The target was a type II toxin-antitoxin system HicB family antitoxin from Hyphomicrobiales.

Target sequence: MIAMPHVYALVHEERGSFGISFPDFPGCISGGHTLDEAIRRGAKALNFHVAGMVEGGERLPTLRSLDELRADAEFVESLDGGDLALVKFGIPDRCRG

Starting antibody Fv, numbered sequentially along each chain: VH: QVQLVQSGAEVKKPGSSVKVSCKASGGTFSLRRVSWVRQAPGQGLEWMGWIRPQIGLTNYAQKFQGRVIITADESSNTAYMELNSLKSEDTAVYYCAKPWYDPSLPVPERNTGAFDIWGQGTMVTVSS VL: DIVLTQTPLSLPVSLGDQASISCRSSQSLLDGNTPLPLHWYLQKPGQSPKLLIYKTSNRYSGVPDRFSGSGSGTDFTLKISRVEAEDLGVYFCSQATRSMRTTFGAGTKLELK

Modelled complex:
């Protein structure tokens, strides 16, 4: 069974493009030429990242609420000048043949 | 092109309050941070505080702490500054301004702290 | 709060002169090894301030190259290589802390002799 949770992402406009990152999944980044493309590619990057974590036996991080993120000074600083997005992603089951 | 358009001039009595609006227009730009700055006649510029509407966070200059309330309405892309217990020395032009975010800088450093767009100013006169 | 002291408060010039305006901060504008921003604005009579120089030495879009900024630590300078009539007005320096608390200098009025 695959769960489809949501997680907050930060989106910043670059000159001519958009970058997306995930505070609860450090190192998971992506981008695109449009806001929609950045979000879509971000979701794909996140799915790949999470699949790798599950395959490697890593526990997924706690997905913070906005109230919890507002209490994080690094998040508050990183959001400055950008936008929030709420991104849906999949958590695969660990299946073995 | 973004513009900040402020509400019109006001004449107030001592002890009353004023609420000045600042609406962002032009393009699809949303307010991410707005500062209020005032200037008494013939005087310099005085920062009053800022608001970050996305997270509901405000920061006020110590001089105005307890008298100023800065709010925002994201749906109308409008910020407000309310100053209470008005005195004659509060007679001034009140400006809203937004910081410039330099895209050539890394994300945590993009807010330059420089105000690139200012409203036209709102004259508030406090007299009996 | 950081106090910014501008000198001179009034600077009479002739058109074509070089002009120099000083801004001194009450504390070093460094956070560790990272400079805190120091900015310059021009306010012409009856107008809102206009950004000229941001982060000490960077000219904002559309600002002529006769304007230059320099400085570090506590001492900062705005120079105008050849004053033109459109440059007359009041110049303000400003700084913002890491939490974006802002202060301004008292202003320097650039005016004709």
């Amino acid at each position: 069974m695959i769960a489809m949770p949501h997680v907050y992402a930060l989106v910043h406009e670059e000159r001519g493009s958009f970058g997306i990152s995930f505070p609860d999944f450090p190192g998971c980044i992506s981008g695109g030429h449009t806001l929609d493309e950045a979000i879509r590619r971000g979701a794909k990057a996140l799915n790949f990242h999470v699949a790798g974590m599950v395959e490697g036996g890593e526990r997924l991080p706690t997905l913070r609420s906005l109230d919890e993120l507002r209490a994080d000074a690094e998040f508050v600083e990183s959001l400055d000048g950008g936008d929030l997005a709420l991104v849906k992603f999949g958590i695969p089951d660990r299946c073995r043949g | 092109q973004v513009q900040l358009v402020q509400s019109g001039a006001e004449v107030k009595k001592p002890g009353s309050s004023v609420k000045v609006s600042c609406k962002a227009s032009g393009g699809t730009f949303s307010l991410r941070r707005v500062s209020w700055v005032r200037q008494a006649p013939g005087q310099g510029l005085e920062w009053m505080g800022w608001i970050r509407p996305q997270i509901g966070l405000t920061n006020y200059a110590q001089k105005f702490q307890g008298r100023v309330i800065i709010t925002a309405d994201e749906s109308s892309n409008t910020a407000y500054m309310e100053l209470n217990s008005l005195k004659s020395e509060d007679t001034a032009v009140y400006y809203c301004a937004k910081p410039w975010y330099d895209p050539s800088l890394p994300v945590p450093e993009r807010n330059t702290g420089a105000f690139d767009i200012w409203g036209q100013g709102t004259m508030v006169t406090v007299s009996s | 709060d950081i106090v910014l002291t501008q000198t001179p408060l009034s600077l009479p010039v002739s058109l074509g002169d070089q002009a120099s305006i000083s801004c001194r901060s009450s504390q070093s504008l460094l956070d560790g090894n990272t400079p805190l921003p120091l900015h310059w604005y021009l306010q012409k009579p009856g107008q809102s301030p206009k950004l000229l120089i941001y982060k000490t030495s960077n000219r904002y879009s559309g600002v002529p190259d006769r304007f230059s900024g320099s400085g570090s630590g506590t001492d900062f300078t705005l120079k105008i290589s050849r004053v033109e009539a459109e440059d007359l007005g009041v110049y303000f320096c400003s700084q913002a802390t890491r939490s974006m608390r802002t202060t301004f200098g008292a202003g320097t009025k650039l005016e004709l002799k």

All structures and binding changes described here came from computer predictions, and none was measured in the lab.

For heavy p.Ile55Gly, predicted binding to the target was far lower than for the starting design, which served as the first baseline. In CDR-H2, Ile55 had rested against the target's Arg70 and Val76, on a helical part of its surface. Glycine has no side chain to fill that space, and it also makes a loop more flexible. The variant could not be placed on the target with confidence, so its contacts were unknown, but the loss of hydrophobic packing was a likely cause. Ile55 stayed.

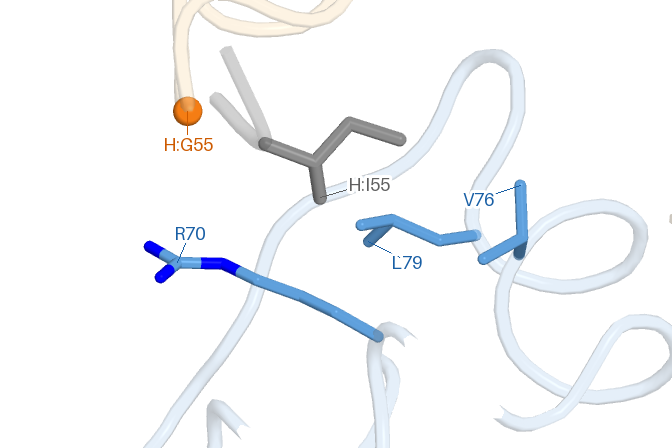
Heavy p.Ile55Gly overlaid on the baseline pose near target Arg70, Val76 and Leu79, with the old side chain in gray, the new residue in orange and the target's residues in blue. Dashes in these pictures mark polar contacts in a single prediction; the text counts only contacts that most of the models share.

The computed verdict on heavy p.Ile55Met was reduced binding. Methionine is hydrophobic and similar in size to isoleucine, yet this design also lacked a reliable pose. Taken with the glycine result, that suggested the surface at target Arg70 and Val76 suited a compact, branched side chain better than a long, flexible one. The baseline kept its isoleucine.

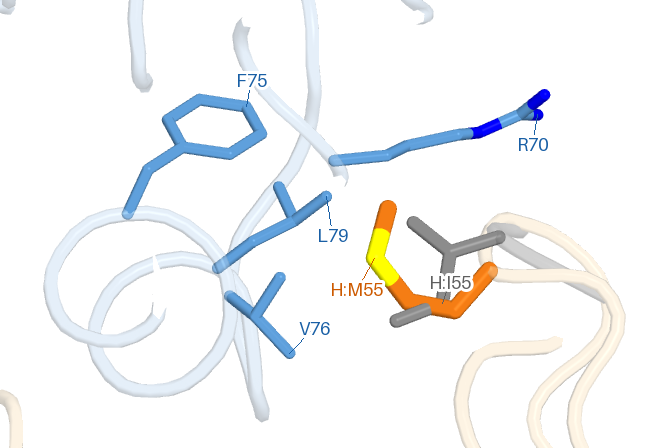
Heavy p.Ile55Met with target Arg70, Phe75, Val76 and Leu79.

Next to the baseline, the heavy p.Leu57Ile variant was predicted to bind about equally well. Leu57, also in CDR-H2, had only grazed target Val76, and isoleucine settled more fully against it. Elsewhere, heavy Asn111 lost its packing against target Asp80. The gain and the loss may have cancelled, or both may have been too small to matter, and the mutation was not carried forward.

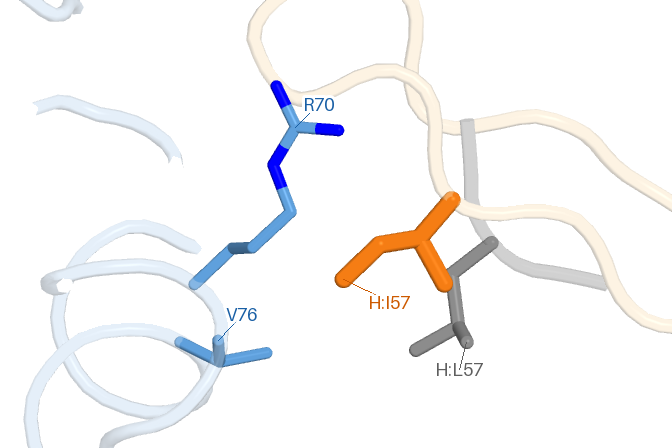
Heavy p.Leu57Ile with target Arg70 and Val76.

With heavy p.Val107Leu present, the binder's modelled hold on the target was much the same. Val107 in CDR-H3 had touched both His12, on a target strand, and Ser78, on a helix. Leucine kept the contact with His12 and gave up Ser78. The position seemed to tolerate a somewhat larger hydrophobic side chain without benefiting from it, and valine remained.

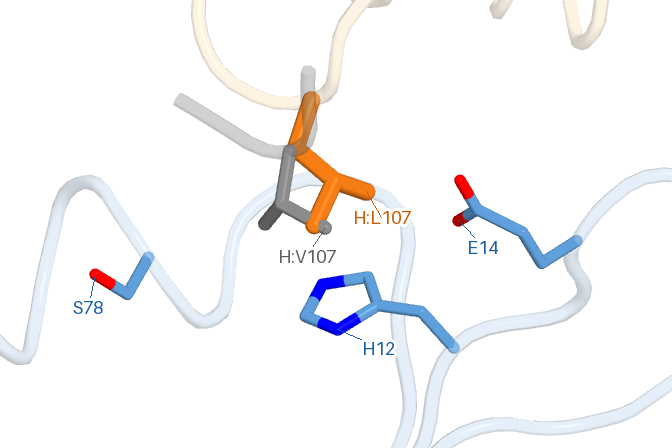
Heavy p.Val107Leu with target His12, Glu14 and Ser78.

Introducing heavy p.Arg32Asp and p.Arg33Trp together brought a steep decline in predicted binding. These CDR-H1 arginines had faced an acidic stretch of the target. Arg32 had formed a salt bridge with Asp83, lain against Gly81 and Gly82, and hydrogen-bonded to the Gly82 backbone, while Arg33 had paired with Asp80.

The double mutant gave no trustworthy pose. An aspartate facing Asp83 would be expected to repel it, and a bulky, neutral tryptophan cannot form a salt bridge with Asp80. The design could not show how much each mutation contributed, and both were dropped.

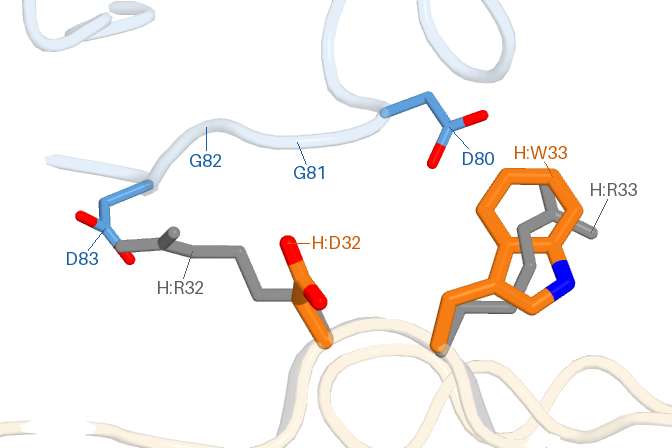
Heavy p.Arg32Asp and p.Arg33Trp overlaid on the baseline pose near target Asp80, Gly81, Gly82 and Asp83.

For heavy p.Pro108Thr, computed binding was steady. The CDR-H3 proline had made only glancing contact with target Glu77, whereas threonine sat against both Glu77 and Ser78. CDR-H2 shifted too: heavy Arg52 gained a salt bridge with Asp80 and stopped packing against Val76, and heavy Ile55 reached target Leu66. The added contacts did not translate into a better prediction, so the baseline was unchanged.

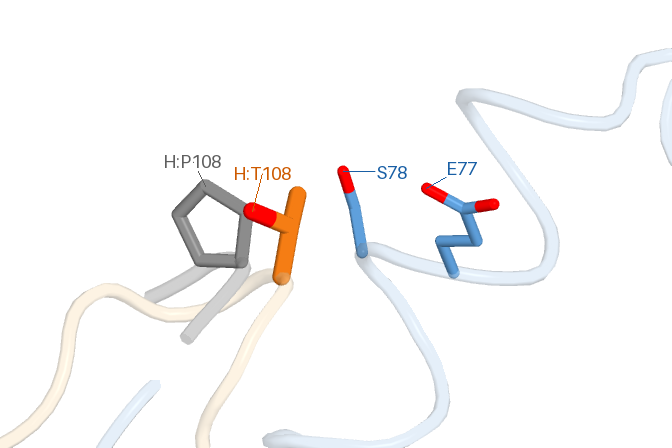
Heavy p.Pro108Thr with target Glu77 and Ser78.

The prediction for heavy p.Tyr101Ser was sharply reduced binding. Tyr101 in CDR-H3 had done two jobs on a target loop, hydrogen-bonding to Asp80 while lying against Asp80 and Gly81. Serine also carries a hydroxyl, but holds it much closer to the backbone and has no ring to cover the loop. No dependable pose emerged, so the loss of reach and surface was only a plausible explanation. Tyrosine was retained.

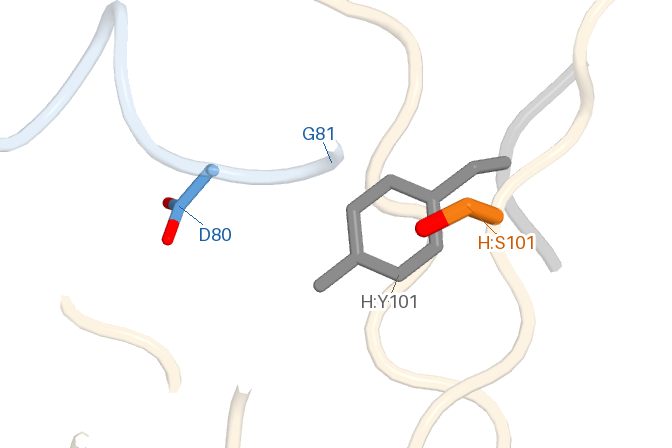
Heavy p.Tyr101Ser with target Asp80 and Gly81.

Compared with the baseline, the heavy p.Tyr101Asn variant was expected to bind worse. Asparagine can donate hydrogen bonds and is longer than serine, but it still falls well short of tyrosine. Its pose was uncertain as well. Polarity alone was apparently not enough to replace the ring at target Asp80 and Gly81, and this mutation was also set aside.

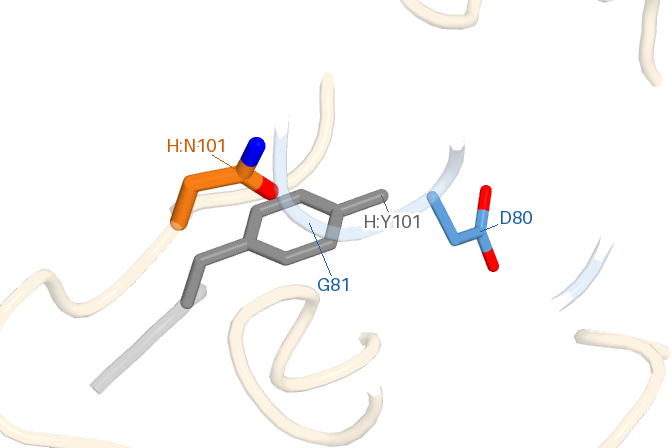
Heavy p.Tyr101Asn with target Asp80 and Gly81.

Once heavy p.Asn111Lys was in place, the binder's predicted hold on the target tightened. Asn111 in CDR-H3 had hydrogen-bonded to target Asp80 and packed against it. Lysine kept the packing and formed salt bridges with Asp80 and Glu77, a natural fit for a long, positive side chain among carboxylates.

Heavy Arg32 lost its hydrogen bond to the Gly82 backbone and heavy Val107 came away from Ser78, but the new charge pairing appeared to outweigh those losses in this setting. This design became the baseline.

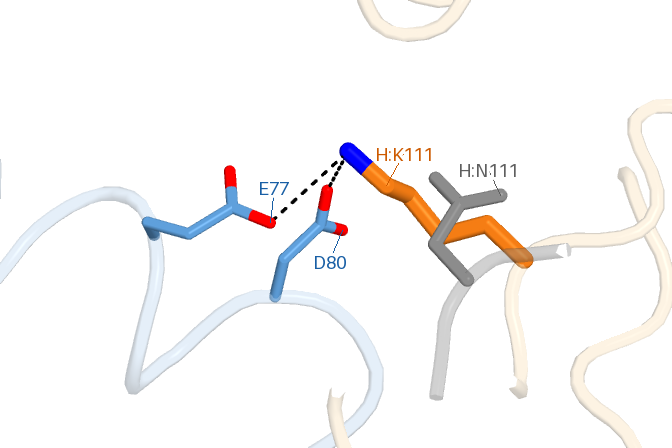
Heavy p.Asn111Lys with target Glu77 and Asp80.

Adding heavy p.Tyr101Trp led to a decline in modelled binding. Tryptophan still lay against target Gly81, but it neither hydrogen-bonded to Asp80 nor packed against it as tyrosine had. Heavy Gln54 also lost its hydrogen bond to the Gly82 backbone. A large aromatic ring was evidently insufficient, probably because it lacked tyrosine's well-placed hydroxyl. The baseline kept Tyr101.

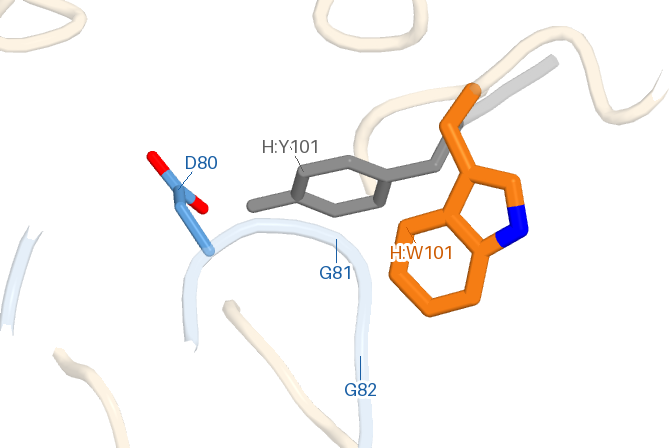
Heavy p.Tyr101Trp with target Asp80, Gly81 and Gly82.

For heavy p.Arg52Met, predicted binding was higher. In the baseline, this CDR-H2 arginine had hydrogen-bonded to the backbone of target Val76 and leaned on Asp80 without forming a salt bridge. Methionine instead nestled against Val76 and Leu79, hydrophobic residues on the target helix. Nearby, heavy Gln54 gained a hydrogen bond to the backbone of target Leu84, while heavy Ile55 lost touch with Val76.

Although much of the site was acidic, this spot seemed better served by a flexible, nonpolar side chain than by another positive charge. Met52 joined Lys111 in the new baseline.

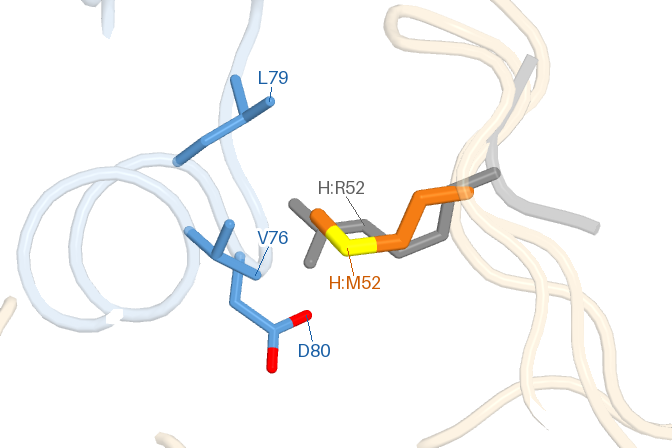
Heavy p.Arg52Met with target Val76, Leu79 and Asp80.

The computed verdict on heavy p.Arg32Lys combined with heavy p.Gly56Phe was improved binding. Lys32 preserved the salt bridge with target Asp83 and the packing against Gly81 and Gly82, though not the hydrogen bonds that arginine had been making to those glycines' backbones. Phe56 in CDR-H2 merely brushed target Arg70, as glycine had.

Farther away, light Met100 came into contact with Asp80. Heavy Lys111 lost its salt bridges with Glu77 and Asp80 and hydrogen-bonded to the Glu77 backbone instead. These contacts did not readily explain the gain, and neither mutation could be credited alone. Both entered the baseline.

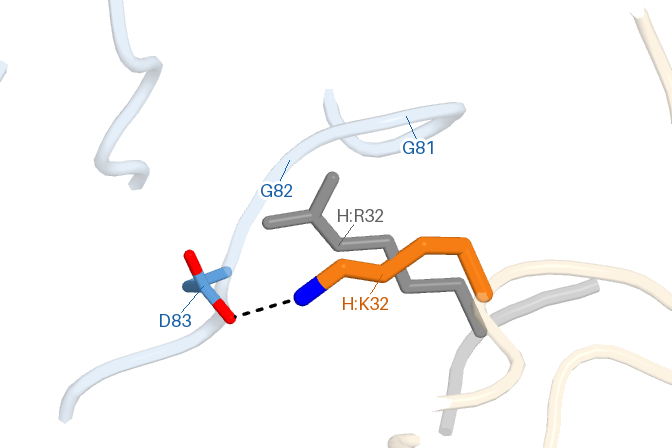
Heavy p.Arg32Lys with target Gly81, Gly82 and Asp83.

Set beside that baseline, the heavy p.Arg33Met variant was predicted to bind worse. The salt bridge from Arg33 to target Asp80 disappeared, leaving methionine scarcely in contact with the aspartate. The same substitution had helped at heavy position 52, where it found hydrophobic partners, but here it faced a carboxylate. The positive charge therefore seemed to matter, and Arg33 stayed.

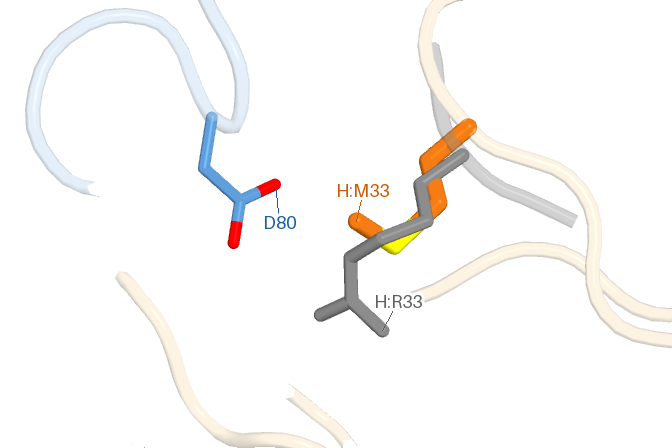
Heavy p.Arg33Met with target Asp80.

With heavy p.Phe56Asp and p.Pro106Phe both present, the expected hold on the target stayed about level. Asp56 remained at the fringe of target Arg70, like the phenylalanine before it, and formed no salt bridge despite its opposite charge. In CDR-H3, Pro106 had just skimmed target Glu14, whereas Phe106 lay against Glu14 and Arg15. Either both positions were tolerant or their effects offset each other. Neither mutation was kept.

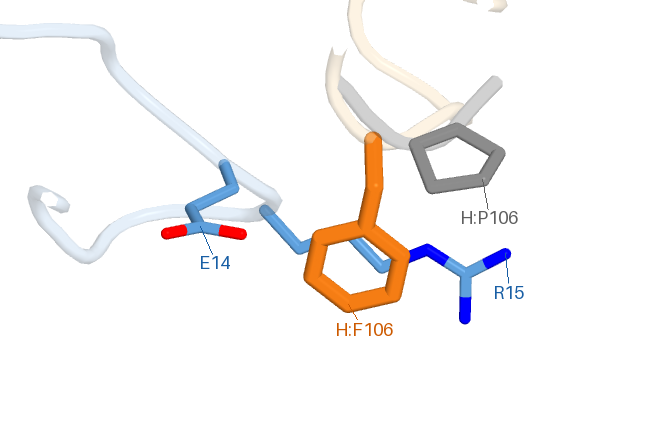
Heavy p.Pro106Phe with target Glu14 and Arg15.

Introducing heavy p.Lys111Asn, which restored the starting residue, produced an improvement in predicted binding. Lys111 had by then lost its salt bridges, and was left packing against target Asp80 and hydrogen-bonding to the Glu77 backbone. Asparagine kept the packing and recovered the hydrogen bond to Asp80. Heavy Val107 regained target Ser78 and heavy Arg110 regained a salt bridge with Glu14, while light Met100 lost its contact with Asp80.

Lysine had apparently been useful while it could pair with the target's acids. After the mutations at heavy positions 32, 52 and 56, the shorter, neutral amide seemed to let CDR-H3 sit better. This design became the baseline, and it showed why an accepted mutation is worth retesting once its surroundings change.

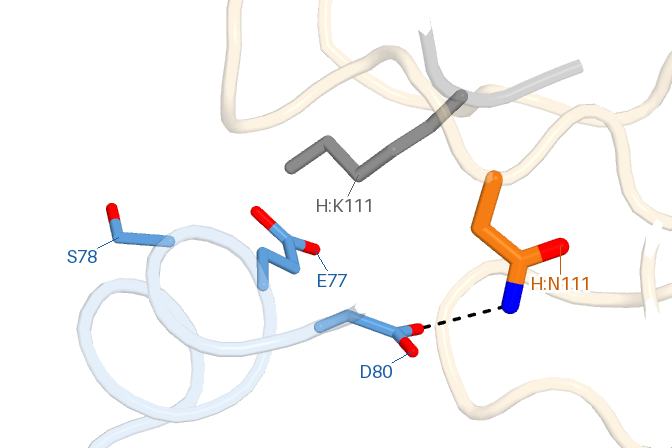
Heavy p.Lys111Asn with target Glu77, Ser78 and Asp80.

For heavy p.Phe56Tyr, modelled binding was essentially steady. Phenylalanine had lightly touched target Leu66 and Arg70, while tyrosine only grazed Arg70 and its hydroxyl made no hydrogen bond to the target. As with aspartate, the result fitted a position at the rim of the interface with little preference among the side chains tried. Phe56 remained.

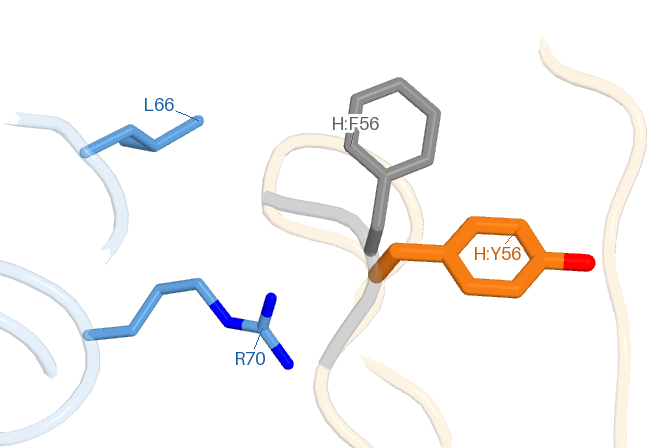
Heavy p.Phe56Tyr with target Leu66 and Arg70.

The predicted verdict on heavy p.Tyr101Arg was reduced binding. Arginine might seem a good partner for target Asp80, but it formed no salt bridge and kept only the packing against Gly81. Heavy Asn111 shifted its hydrogen bond from the Asp80 side chain to the backbone, and heavy Val107 lost Ser78. New packing against Asp80 by heavy Arg33 and light Met100 did not make up the difference.

Tyrosine stayed, having outperformed smaller, larger and charged replacements. The likeliest reason was that it alone combined a flat ring with a hydrogen bond donor at the distance Asp80 required.

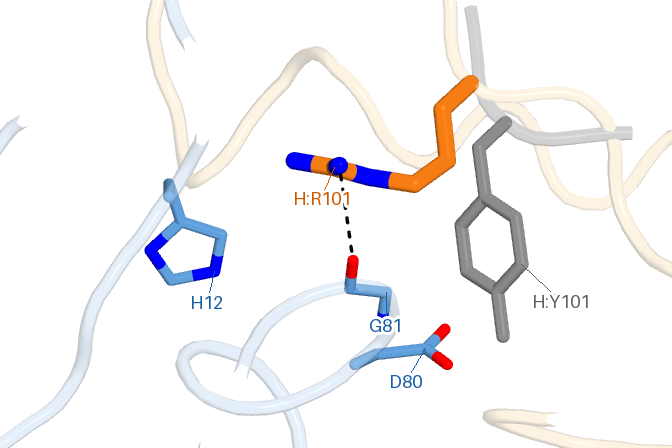
Heavy p.Tyr101Arg with target His12, Asp80 and Gly81.

Next to the baseline, the heavy p.Pro108Lys variant was computed to bind about equally well. Pro108 had been resting on target Glu77, whereas lysine formed a salt bridge with Glu74 and packed against Ser78. Meanwhile heavy Arg110 lost its salt bridge with Glu14, so the design may simply have traded one charge pair for another. As with threonine, different contacts brought no clear benefit, and proline was kept.

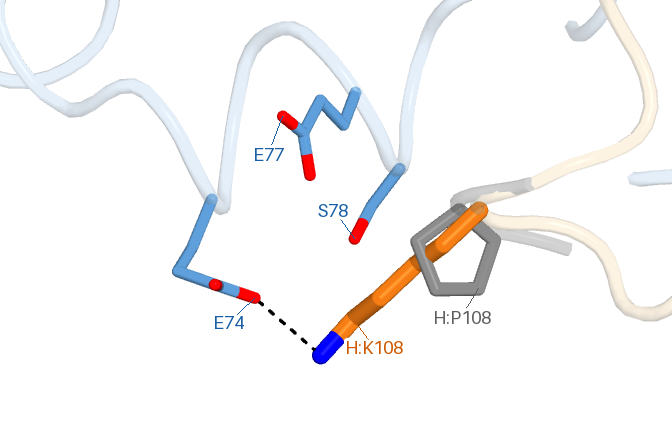
Heavy p.Pro108Lys with target Glu74, Glu77 and Ser78.

The best design overall was the one obtained when Asn111 was restored. It differed from the start by heavy p.Arg32Lys, p.Arg52Met and p.Gly56Phe, and it was predicted to bind far better, through a confidently modelled interface.

Final sequence: VH: QVQLVQSGAEVKKPGSSVKVSCKASGGTFSLKRVSWVRQAPGQGLEWMGWIMPQIFLTNYAQKFQGRVIITADESSNTAYMELNSLKSEDTAVYYCAKPWYDPSLPVPERNTGAFDIWGQGTMVTVSS VL: DIVLTQTPLSLPVSLGDQASISCRSSQSLLDGNTPLPLHWYLQKPGQSPKLLIYKTSNRYSGVPDRFSGSGSGTDFTLKISRVEAEDLGVYFCSQATRSMRTTFGAGTKLELK

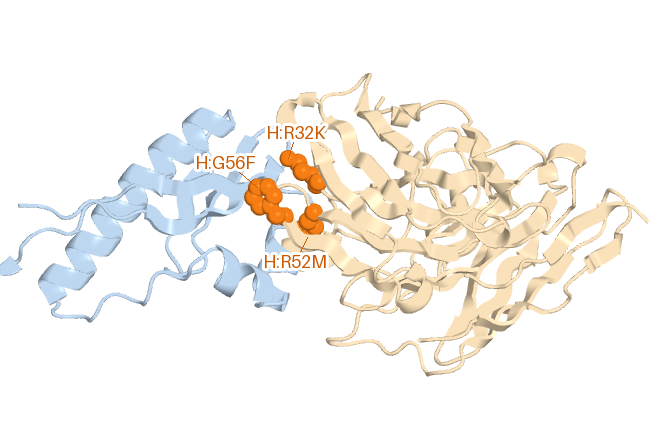
The final complex, with the target in pale blue, the binder in pale orange and the side chains that differ from the start shown as orange spheres.

Taken together, the predictions favored a binder centered on the target's stretch from Asp80 to Asp83. Asp80 was best met by a positive arginine at heavy 33, a tyrosine at heavy 101 and, in the final setting, an asparagine at heavy 111. Asp83 paired with a positive side chain at heavy 32, either arginine or lysine, and heavy Gln54 hydrogen-bonded to the backbone of Gly82 and Leu84.

On the helical surface, the predictions favored nonpolar packing, with methionine at heavy 52 against Val76 and Leu79, and branched isoleucine at heavy 55 against Leu66, Arg70, Phe75 and Leu79. Heavy Arg110 and light Arg98 supplied salt bridges to target Glu14 and Glu77, although neither was tested by mutation. Heavy positions 56, 57, 107 and 108 appeared tolerant of the substitutions tried, as did 106, which was tested only in a pair.

The changes to avoid, according to the predictions, were replacing Tyr101, swapping Ile55 for glycine or methionine, and stripping positive charge from CDR-H1. Adding positive charge was no general remedy for this acidic site: it was predicted to help only at heavy 111, and only while the lysine there could form salt bridges.